# Fitting an antibody to the leucines and lysines of uL18

How does a binder cover a surface where greasy and charged side chains alternate? Leucines favor burial, while lysine tips need water or a polar partner. The two lie side by side at this site on large ribosomal subunit protein uL18 from Mycoplasma pneumoniae. All structures and binding effects described here are computed predictions rather than measurements.

Target sequence: MKTRTEQRRLRHKRIVKKIRATNHDNRVVLMVIKSLNHISVQAWDFSQNIVLASSSSLALKLKNGNKDNAKLVGQDIADKLVKLKLTNVVFDTGGSKYHGRIAALAEAARERGLNF

Starting antibody Fv: VH: QVQLVESGGGVVRPGRSLRLSCAASGFTDNLYIDNWVRQAPGKGLEWVAYIVNIGGFKYYRDSVKGRFTISRDDSKNTLYLQMNSLRTEDTAVYYCARNSYFWDDGDLPLSGMAVWGLGTTVTVSS VL: DIVMTQSPLSLSVTPGEPASISCRSSQSLLSSTGDTLLDWYLQKPGHSPQLLIYLLSNRASGVPDRFSGSGSGTEYTLKISRVEAEDVGVYYCMQTYGQSETFGQGTKLEIK

A model of the two together, with the target as the first chain:
Amino acid sequence: MKTRTEQRRLRHKRIVKKIRATNHDNRVVLMVIKSLNHISVQAWDFSQNIVLASSSSLALKLKNGNKDNAKLVGQDIADKLVKLKLTNVVFDTGGSKYHGRIAALAEAARERGLNF
Amino acid sequence: QVQLVESGGGVVRPGRSLRLSCAASGFTDNLYIDNWVRQAPGKGLEWVAYIVNIGGFKYYRDSVKGRFTISRDDSKNTLYLQMNSLRTEDTAVYYCARNSYFWDDGDLPLSGMAVWGLGTTVTVSS
Amino acid sequence: DIVMTQSPLSLSVTPGEPASISCRSSQSLLSSTGDTLLDWYLQKPGHSPQLLIYLLSNRASGVPDRFSGSGSGTEYTLKISRVEAEDVGVYYCMQTYGQSETFGQGTKLEIK
């Protein structure tokens, strides 16, 4: 029986593989990561396998990763990427449905100048 | 040694087209922004356009939007500026220039345009 | 577009003396991350431009420490503590805050 950690790792590998296969312009990938109490996002350049910028409700010293705080995380990552001129992105939900906290994060990022 | 070399300038009549090229060599950075900057005779510097080497994002000054197209060919490490519907006010020396991202103690700052070519001259006259 | 206004447009300096060039923006260049998105360039006679200062106050590689940048609000200053003959040329400020990037009109520095 595969553990929850192993199953998540396998799903993550499949998602990353699909992004590499379809991201022909090598756009920055916003990868959303949810935890029990927080939400975070990493901006990746997968061609070099590096994280260009990140934000999280924890790094922003927010009480939790609720919908309102996810909006602040979206604003923060967008502001960092706009300063770097890295505004053309792919939004990756990490396998989650596009609603709730993830939608709030994405919509805030788009309003702050990211194109996806 | 890093180097940018422009080519493709010339003398053309208004309404015609030119394509400028900028060949890059000696760079090891995989993340950068390429720019076109122009300078009309006896005038100051004027930014024209940039392209980010990842994501294909492009931006233009308003006066050239719709007429000029910036692009890259990564296999040739070459930047292009396609200039259509040229006007006499487009007469200038055209420079290519590169910003670099650099990793500095866990940070990824964007520098200014640290590397410049020598320029190529475009003259638009009747 | 963000308008960048330089003063003076021309400056004559005795070698060894300080020089100061001002640049004013039509709006704040302070990003939400705390960086001021202003660069300085020098174009020596007959040469391509060269980067002096980026993000308000950071000297580019190989730029002597007699060059410094500072500012607050919408006012920015490039200082040369001791002008040398090699410093002759036209100085430009440039904002990178807007999507459309703009230079100031330039300040010509000459030796008396």

Binder residues carry the label HC (heavy chain) or LC (light chain), and unlabelled residues belong to the target. Numbering runs sequentially along each chain and follows no antibody scheme.

In the starting model, the LC meets D79, K80 and K83 on a target helix. The HC covers L52, L84 and L86 and reaches the loop residues D25, N26, Q48 and N88. Both chains contact K85. Each design is built on the best one so far, called the reference, and compared with it.

## The helix and the neighboring strand

We score LC S to H at position 32, and the verdict is a predicted gain. The serine hydrogen-bonds to D79 and rests against it. Histidine gives up the bond but lies against both D79 and R112, so its longer reach may explain the benefit. This design becomes the reference.

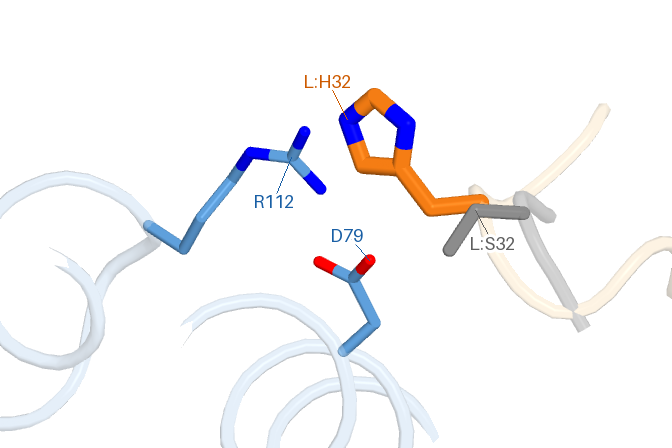
LC S to H at position 32 beside D79 and R112, with the old side chain gray, the new one orange and target residues blue. In every panel, a dashed line is a polar contact in that particular model; the description keeps to bonds found in a majority of the models.

HC L to W at position 108 is worth a look, because it leaves predicted binding about the same. Tryptophan keeps the leucine's contact with L52, adds I50 and donates a hydrogen bond to the V51 backbone. Elsewhere, HC L31 gains packing while HC L110 loses K85. Extra contacts need not add up to an advantage, and the reference stands.

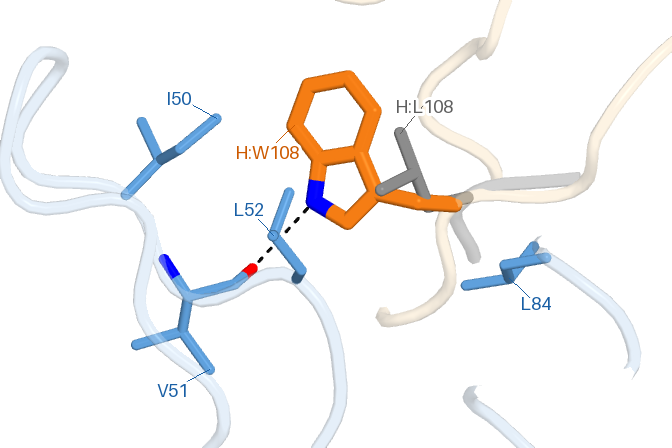
HC L to W at position 108, with I50, V51, L52 and L84.

## Around Q48, K85 and K83

For the design combining HC N to T at position 30, LC T to S at position 96 and LC E to N at position 101, predicted affinity probably goes down. HC T30 still hydrogen-bonds to Q48, but the packing and backbone bond of HC N30 are gone. LC S96 preserves a backbone bond to K85, whereas neutral LC N101 cannot keep the salt bridge to that lysine. These effects cannot be separated, and none of the mutations is kept.

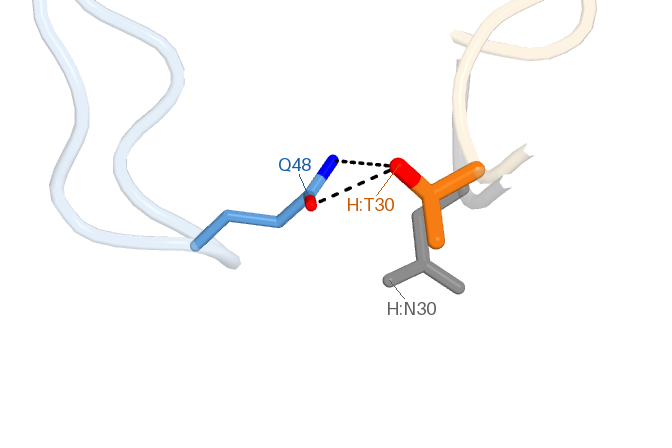
HC N to T at position 30, with Q48.

Introducing HC N to G at position 30 probably decreases modelled affinity. The asparagine's hydrogen bonds and packing with Q48 dwindle to a glancing contact. Glycine has no side chain to offer and may also loosen the loop, so HC N30 stays.

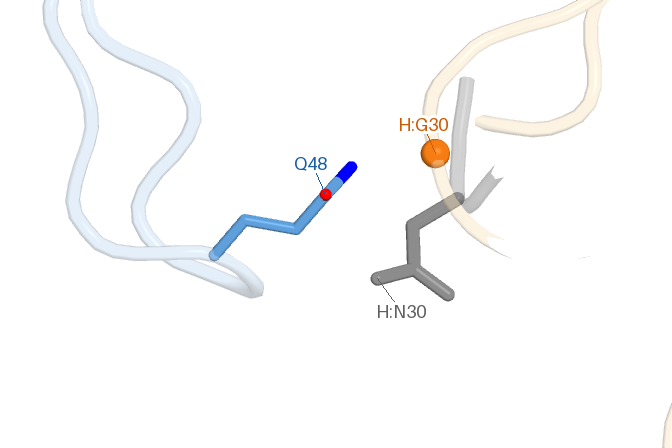
HC N to G at position 30, with Q48.

Our calculations indicate that LC L to K at position 37 strongly disfavors complex formation. The leucine only grazes K83, and the mutant yields no reliable binding pose from which to read new contacts. Placing a positive charge close to a target lysine is a plausible cause. The leucine is retained.

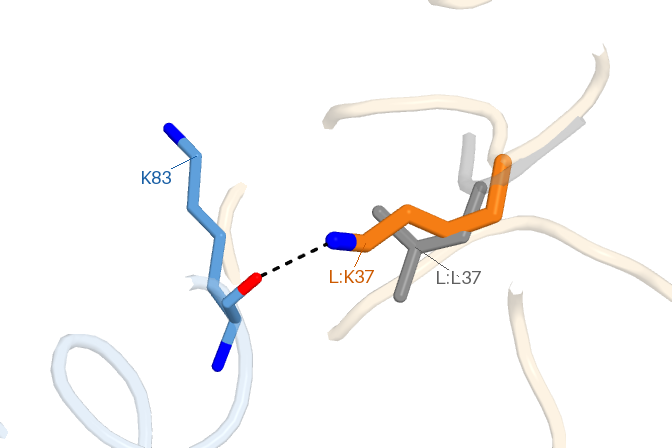
LC L to K at position 37, with K83.

## The loops at N26 and N88 and their surroundings

With HC I to S at position 54, computed affinity is roughly maintained. Isoleucine leans on N26, D45 and L86, while serine instead hydrogen-bonds to the N26 backbone. That bond, along with new packing by HC L31 and HC W103, may offset what is lost. The reference is unchanged.

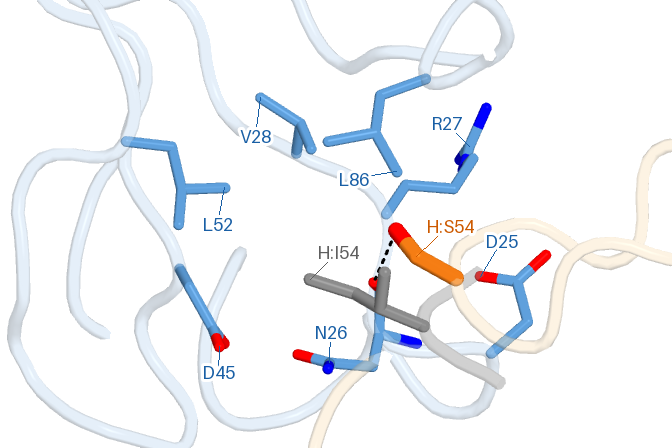
HC I to S at position 54, with nearby residues including N26, D45 and L86.

We score HC F to I at position 57, HC D to E at position 107 and LC H to S at position 32 together, and the verdict is a predicted gain. HC I57 contacts L86 as well as N88, where phenylalanine packed only against N88. Neither acid at HC position 107 has a lasting target contact. LC S32, the starting residue, recovers its bond to D79 and gives up the histidine's contact with R112.

A branched aliphatic side chain fitting against L86 is an appealing explanation, but no design isolates that mutation. All three are carried into the new reference.

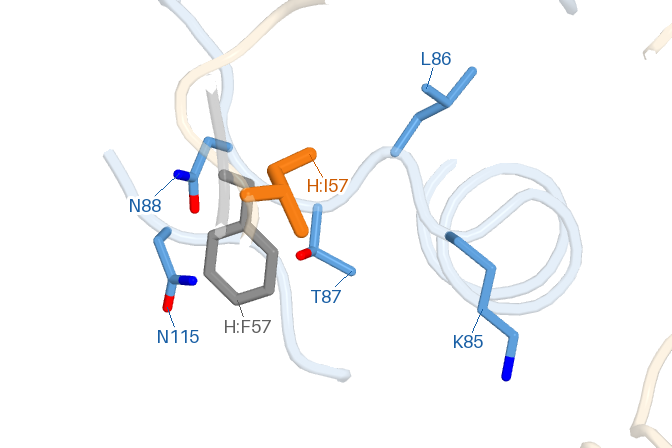
HC F to I at position 57, with nearby residues including L86 and N88.

The combination of HC N to T at position 30, LC Y to F at position 97 and LC E to Y at position 101 deserves a look, because it hardly moves predicted binding. HC T30 touches Q48 without the asparagine's hydrogen bond, and either ring at LC position 97 only brushes K85. LC Y101 replaces the salt bridge to K85 with packing. Lysine has a long hydrocarbon stem, so an aromatic neighbor may be a workable substitute for an acid. The reference stays.

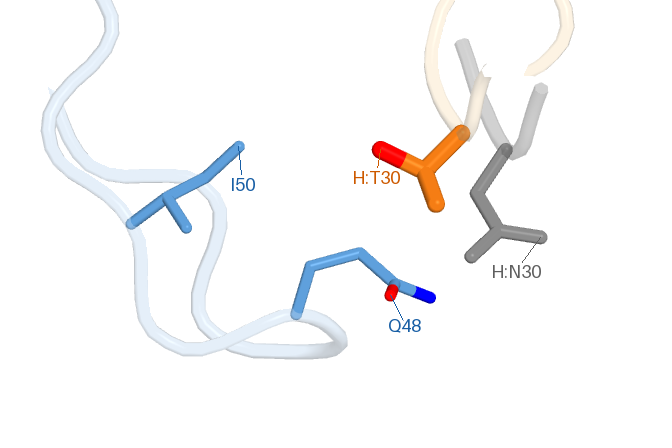
HC N to T at position 30, with Q48 and I50.

For HC I to N at position 54, HC G to H at position 55 and LC E to W at position 101 together, predicted affinity falls sharply. HC N54 loses the packing against N26 and L86, and LC W101 lies against K85 with no salt bridge. HC H55 keeps a backbone bond to N88 and touches D25, but lacks the glycine's backbone pairing with D25 and N26. Glycine may permit a close approach that histidine obstructs, although any of the mutations could contribute. The design is set aside.

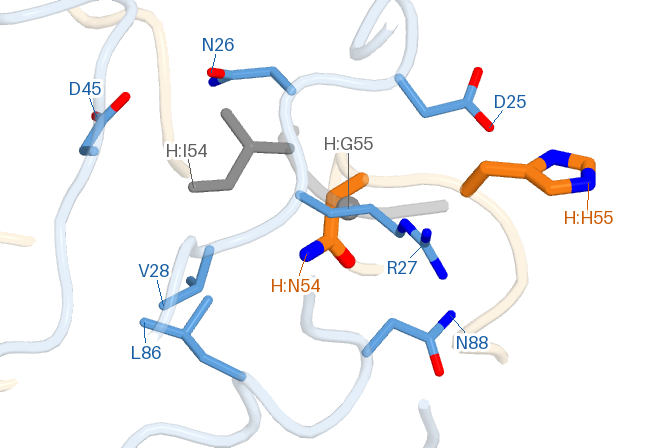
HC I to N at position 54 and G to H at position 55, with nearby residues including D25, N26, L86 and N88.

## The rim around K85 and L86

Introducing LC Y to D at position 97 decreases expected affinity. Tyrosine makes only marginal contact with K85, and aspartate has no persistent target partner, so direct contacts explain little. HC Y101 also loses its packing against L86, which hints at an indirect effect on the binding loops. The tyrosine stays.

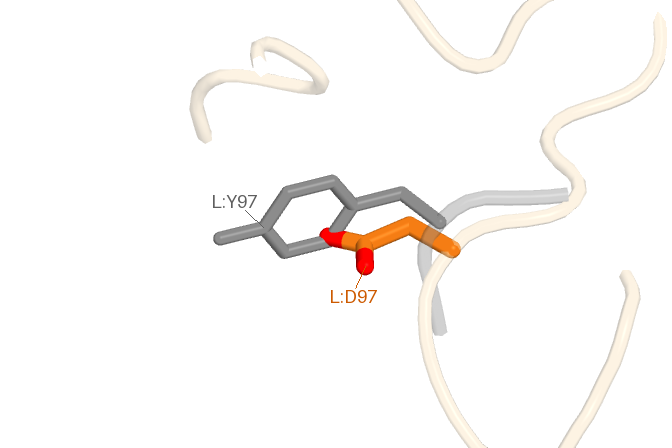
LC Y to D at position 97, with no target residue near enough to draw.

The calculations indicate that HC I to D at position 57 disfavors the complex. Aspartate keeps touching N88 and adds a hydrogen bond to it, but loses L86. Nearby, HC I54 loses its packing and HC G55 its backbone bond to D25. The new bond apparently cannot repay the cost of putting a charge beside a leucine and unsettling the loop, and isoleucine is retained.

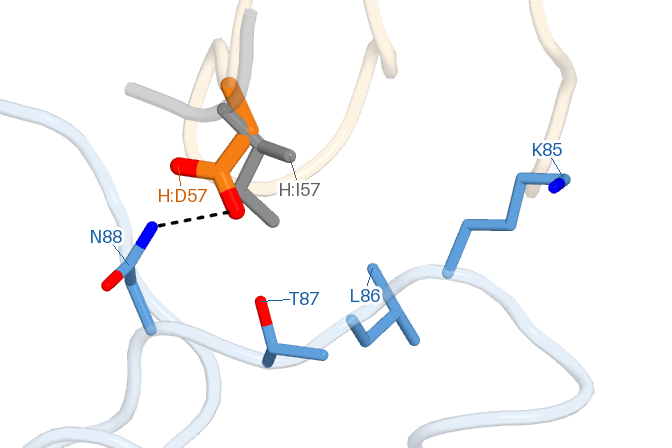
HC I to D at position 57, with K85, L86, T87 and N88.

With HC I to Q at position 54, HC Y to T at position 59 and LC T to Y at position 96, modelled affinity holds about level. HC Q54 gives up L86 but adds a hydrogen bond to N26, and HC T59 loses a faint contact with T87. LC Y96 keeps the backbone bond to K85 and adds packing there, while the LC E101 salt bridge and the HC G55 bond to N26 disappear. Gains and losses seem to cancel, and the reference stands.

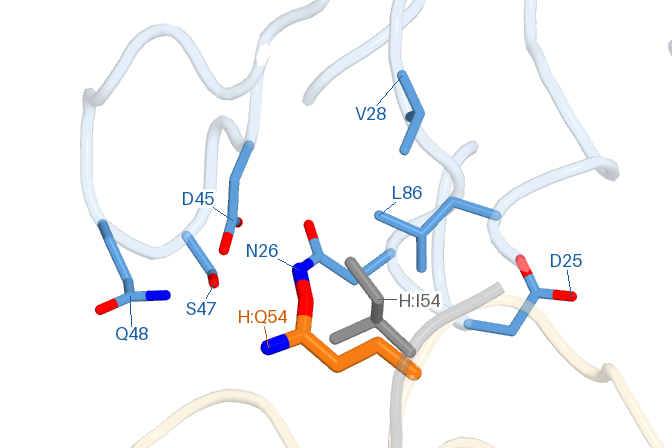
HC I to Q at position 54, with nearby residues including N26 and L86.

For HC N to Q at position 30, HC I to Y at position 54 and LC G to W at position 98 together, predicted affinity drops steeply. HC Q30 touches Q48 but loses the hydrogen bond. HC Y54 stays against N26 and exchanges L86 for a bond to S47, while HC G55 loses its bond to N26. LC W98 reaches V82, R112 and G113 and bonds through its backbone to K85, which the glycine only skimmed. The large rings may strain the loops despite their added contacts, but the cause is unresolved. None of the mutations is kept.

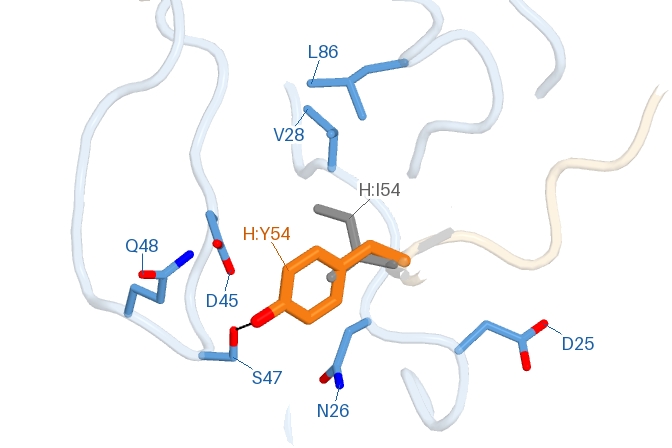
HC I to Y at position 54, with nearby residues including N26, S47 and L86.

## The patch around L84 and L86

HC V to E at position 52 merits a look, because it severely impairs predicted binding. Valine sits at the edge of contact with K85 and L86, and with glutamate the model finds no dependable pose. An acid near a lysine might seem attractive, but this position may be too enclosed for a longer, charged side chain. Valine stays.

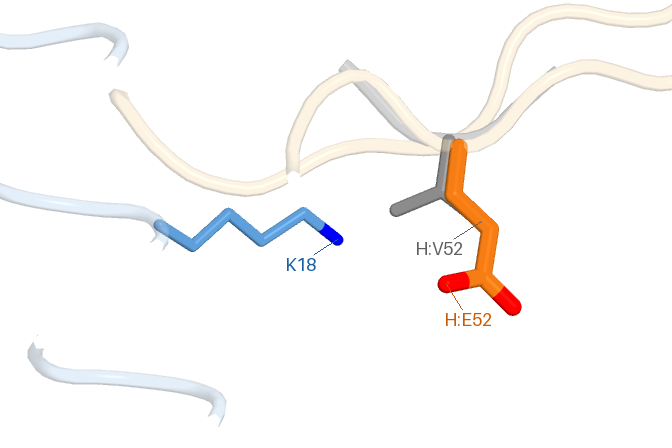
HC V to E at position 52, with K18 drawn and the old binder laid onto the new pose.

For HC Y to F at position 101, predicted affinity goes down. Tyrosine lies against L84 and L86 and hydrogen-bonds to the L84 backbone, whereas phenylalanine keeps only the L84 packing. Since the mutation removes just a hydroxyl, that group probably anchors the ring across the leucines. The reference keeps its tyrosine.

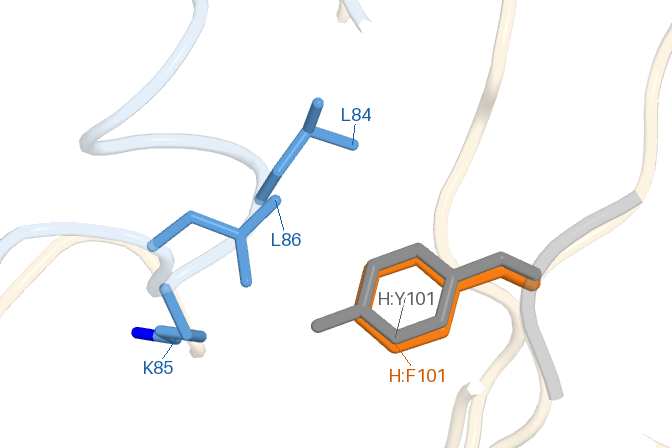
HC Y to F at position 101, with L84, K85 and L86.

Introducing HC N to H at position 30, HC L to D at position 31 and LC Y to G at position 97 greatly decreases computed affinity. HC H30 and LC G97 have no stable target contacts, where their predecessors met Q48 and, faintly, K85. HC L31 lay loosely by Q48, L52 and L86, but HC D31 bonds to S35 and touches H38 and L58. These new partners reflect a different pose, which suggests that the mutations together undermine the original fit. The design is dropped.

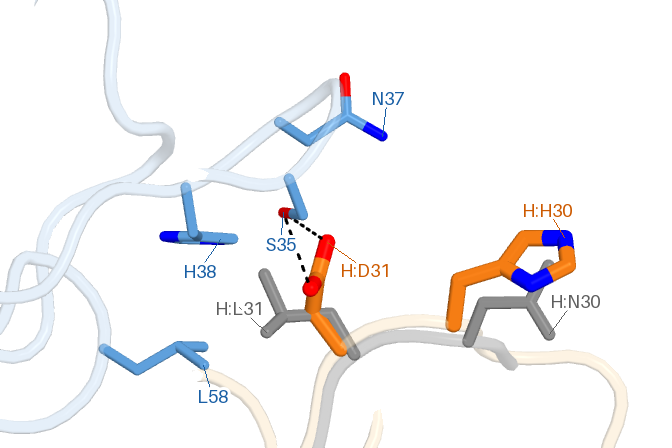
HC L to D at position 31 and N to H at position 30, with S35, N37, H38 and L58 drawn and the old binder laid onto the new pose.

Our calculations indicate that HC P to Y at position 109 strongly favors complex formation. Proline only grazes L84, and tyrosine only grazes K83 and L84, so the contacts do not explain the size of the effect. Removing proline's backbone constraint may help seat the neighboring HC L108 and HC L110, but that is conjecture. This design becomes the reference.

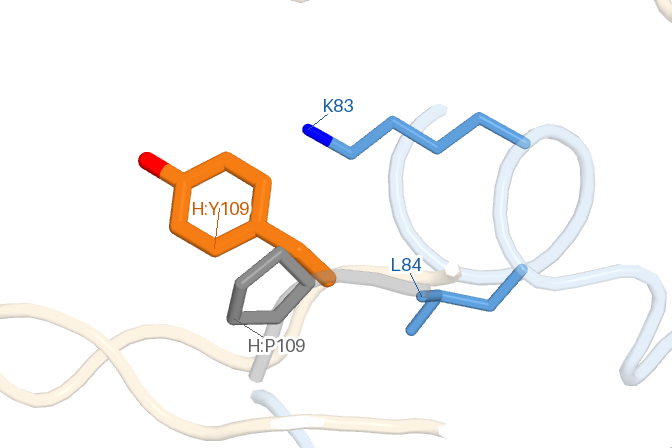
HC P to Y at position 109, with K83 and L84.

## The interface as a whole

The best design of the series ranks far above the start in predicted binding. It differs by HC F to I at position 57, HC D to E at position 107 and HC P to Y at position 109, with the LC back at its starting sequence.

Final sequence: VH: QVQLVESGGGVVRPGRSLRLSCAASGFTDNLYIDNWVRQAPGKGLEWVAYIVNIGGIKYYRDSVKGRFTISRDDSKNTLYLQMNSLRTEDTAVYYCARNSYFWDDGELYLSGMAVWGLGTTVTVSS VL: DIVMTQSPLSLSVTPGEPASISCRSSQSLLSSTGDTLLDWYLQKPGHSPQLLIYLLSNRASGVPDRFSGSGSGTEYTLKISRVEAEDVGVYYCMQTYGQSETFGQGTKLEIK

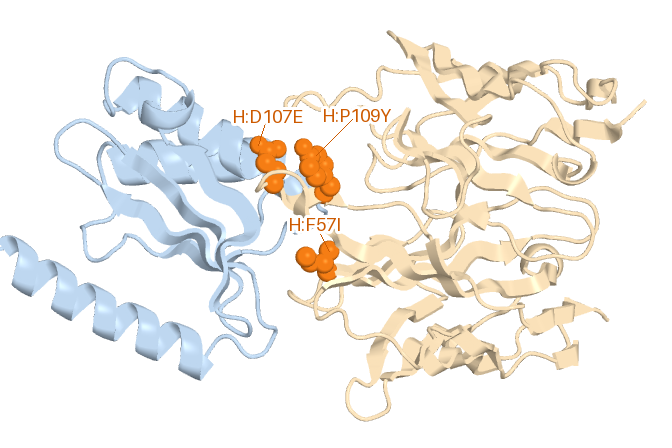
The final complex, with the target pale blue, the binder pale orange and side chains that differ from the start as orange spheres.

The predictions favor a nonpolar cover over the target's leucines. In the confidently modelled final interface, HC L31, HC I54 and HC I57 meet L86, HC L108 and HC L110 meet L84, and HC W103 joins HC L108 on L52. Single mutations support tyrosine at HC position 101, with its bond to the L84 backbone, and isoleucine over aspartate at HC position 57. They also strongly support tyrosine over proline at HC position 109.

Around this patch, the favored design supplies polar partners. HC G55 bonds through its backbone to D25 and N88, and asparagine is probably preferred at HC position 30, facing Q48. LC S32 bonds to D79, although histidine ranks better there in the starting background. LC T33 and LC D35 engage K83, and LC E101 pairs with K85, though designs with tyrosine packing in place of that salt bridge can rank about as well. HC position 54 tolerates serine, and HC position 108 tolerates tryptophan.

The predictions disfavor lysine at LC position 37 and acids at HC positions 52 and 57 or LC position 97, even where the original residue scarcely meets the target. Replacing HC G55 or LC G98 with a bulky residue also looks risky, though that evidence comes only from combined mutations. Overall, they favor keeping the leucine patch covered with uncharged side chains while leaving the loops room to form their backbone hydrogen bonds.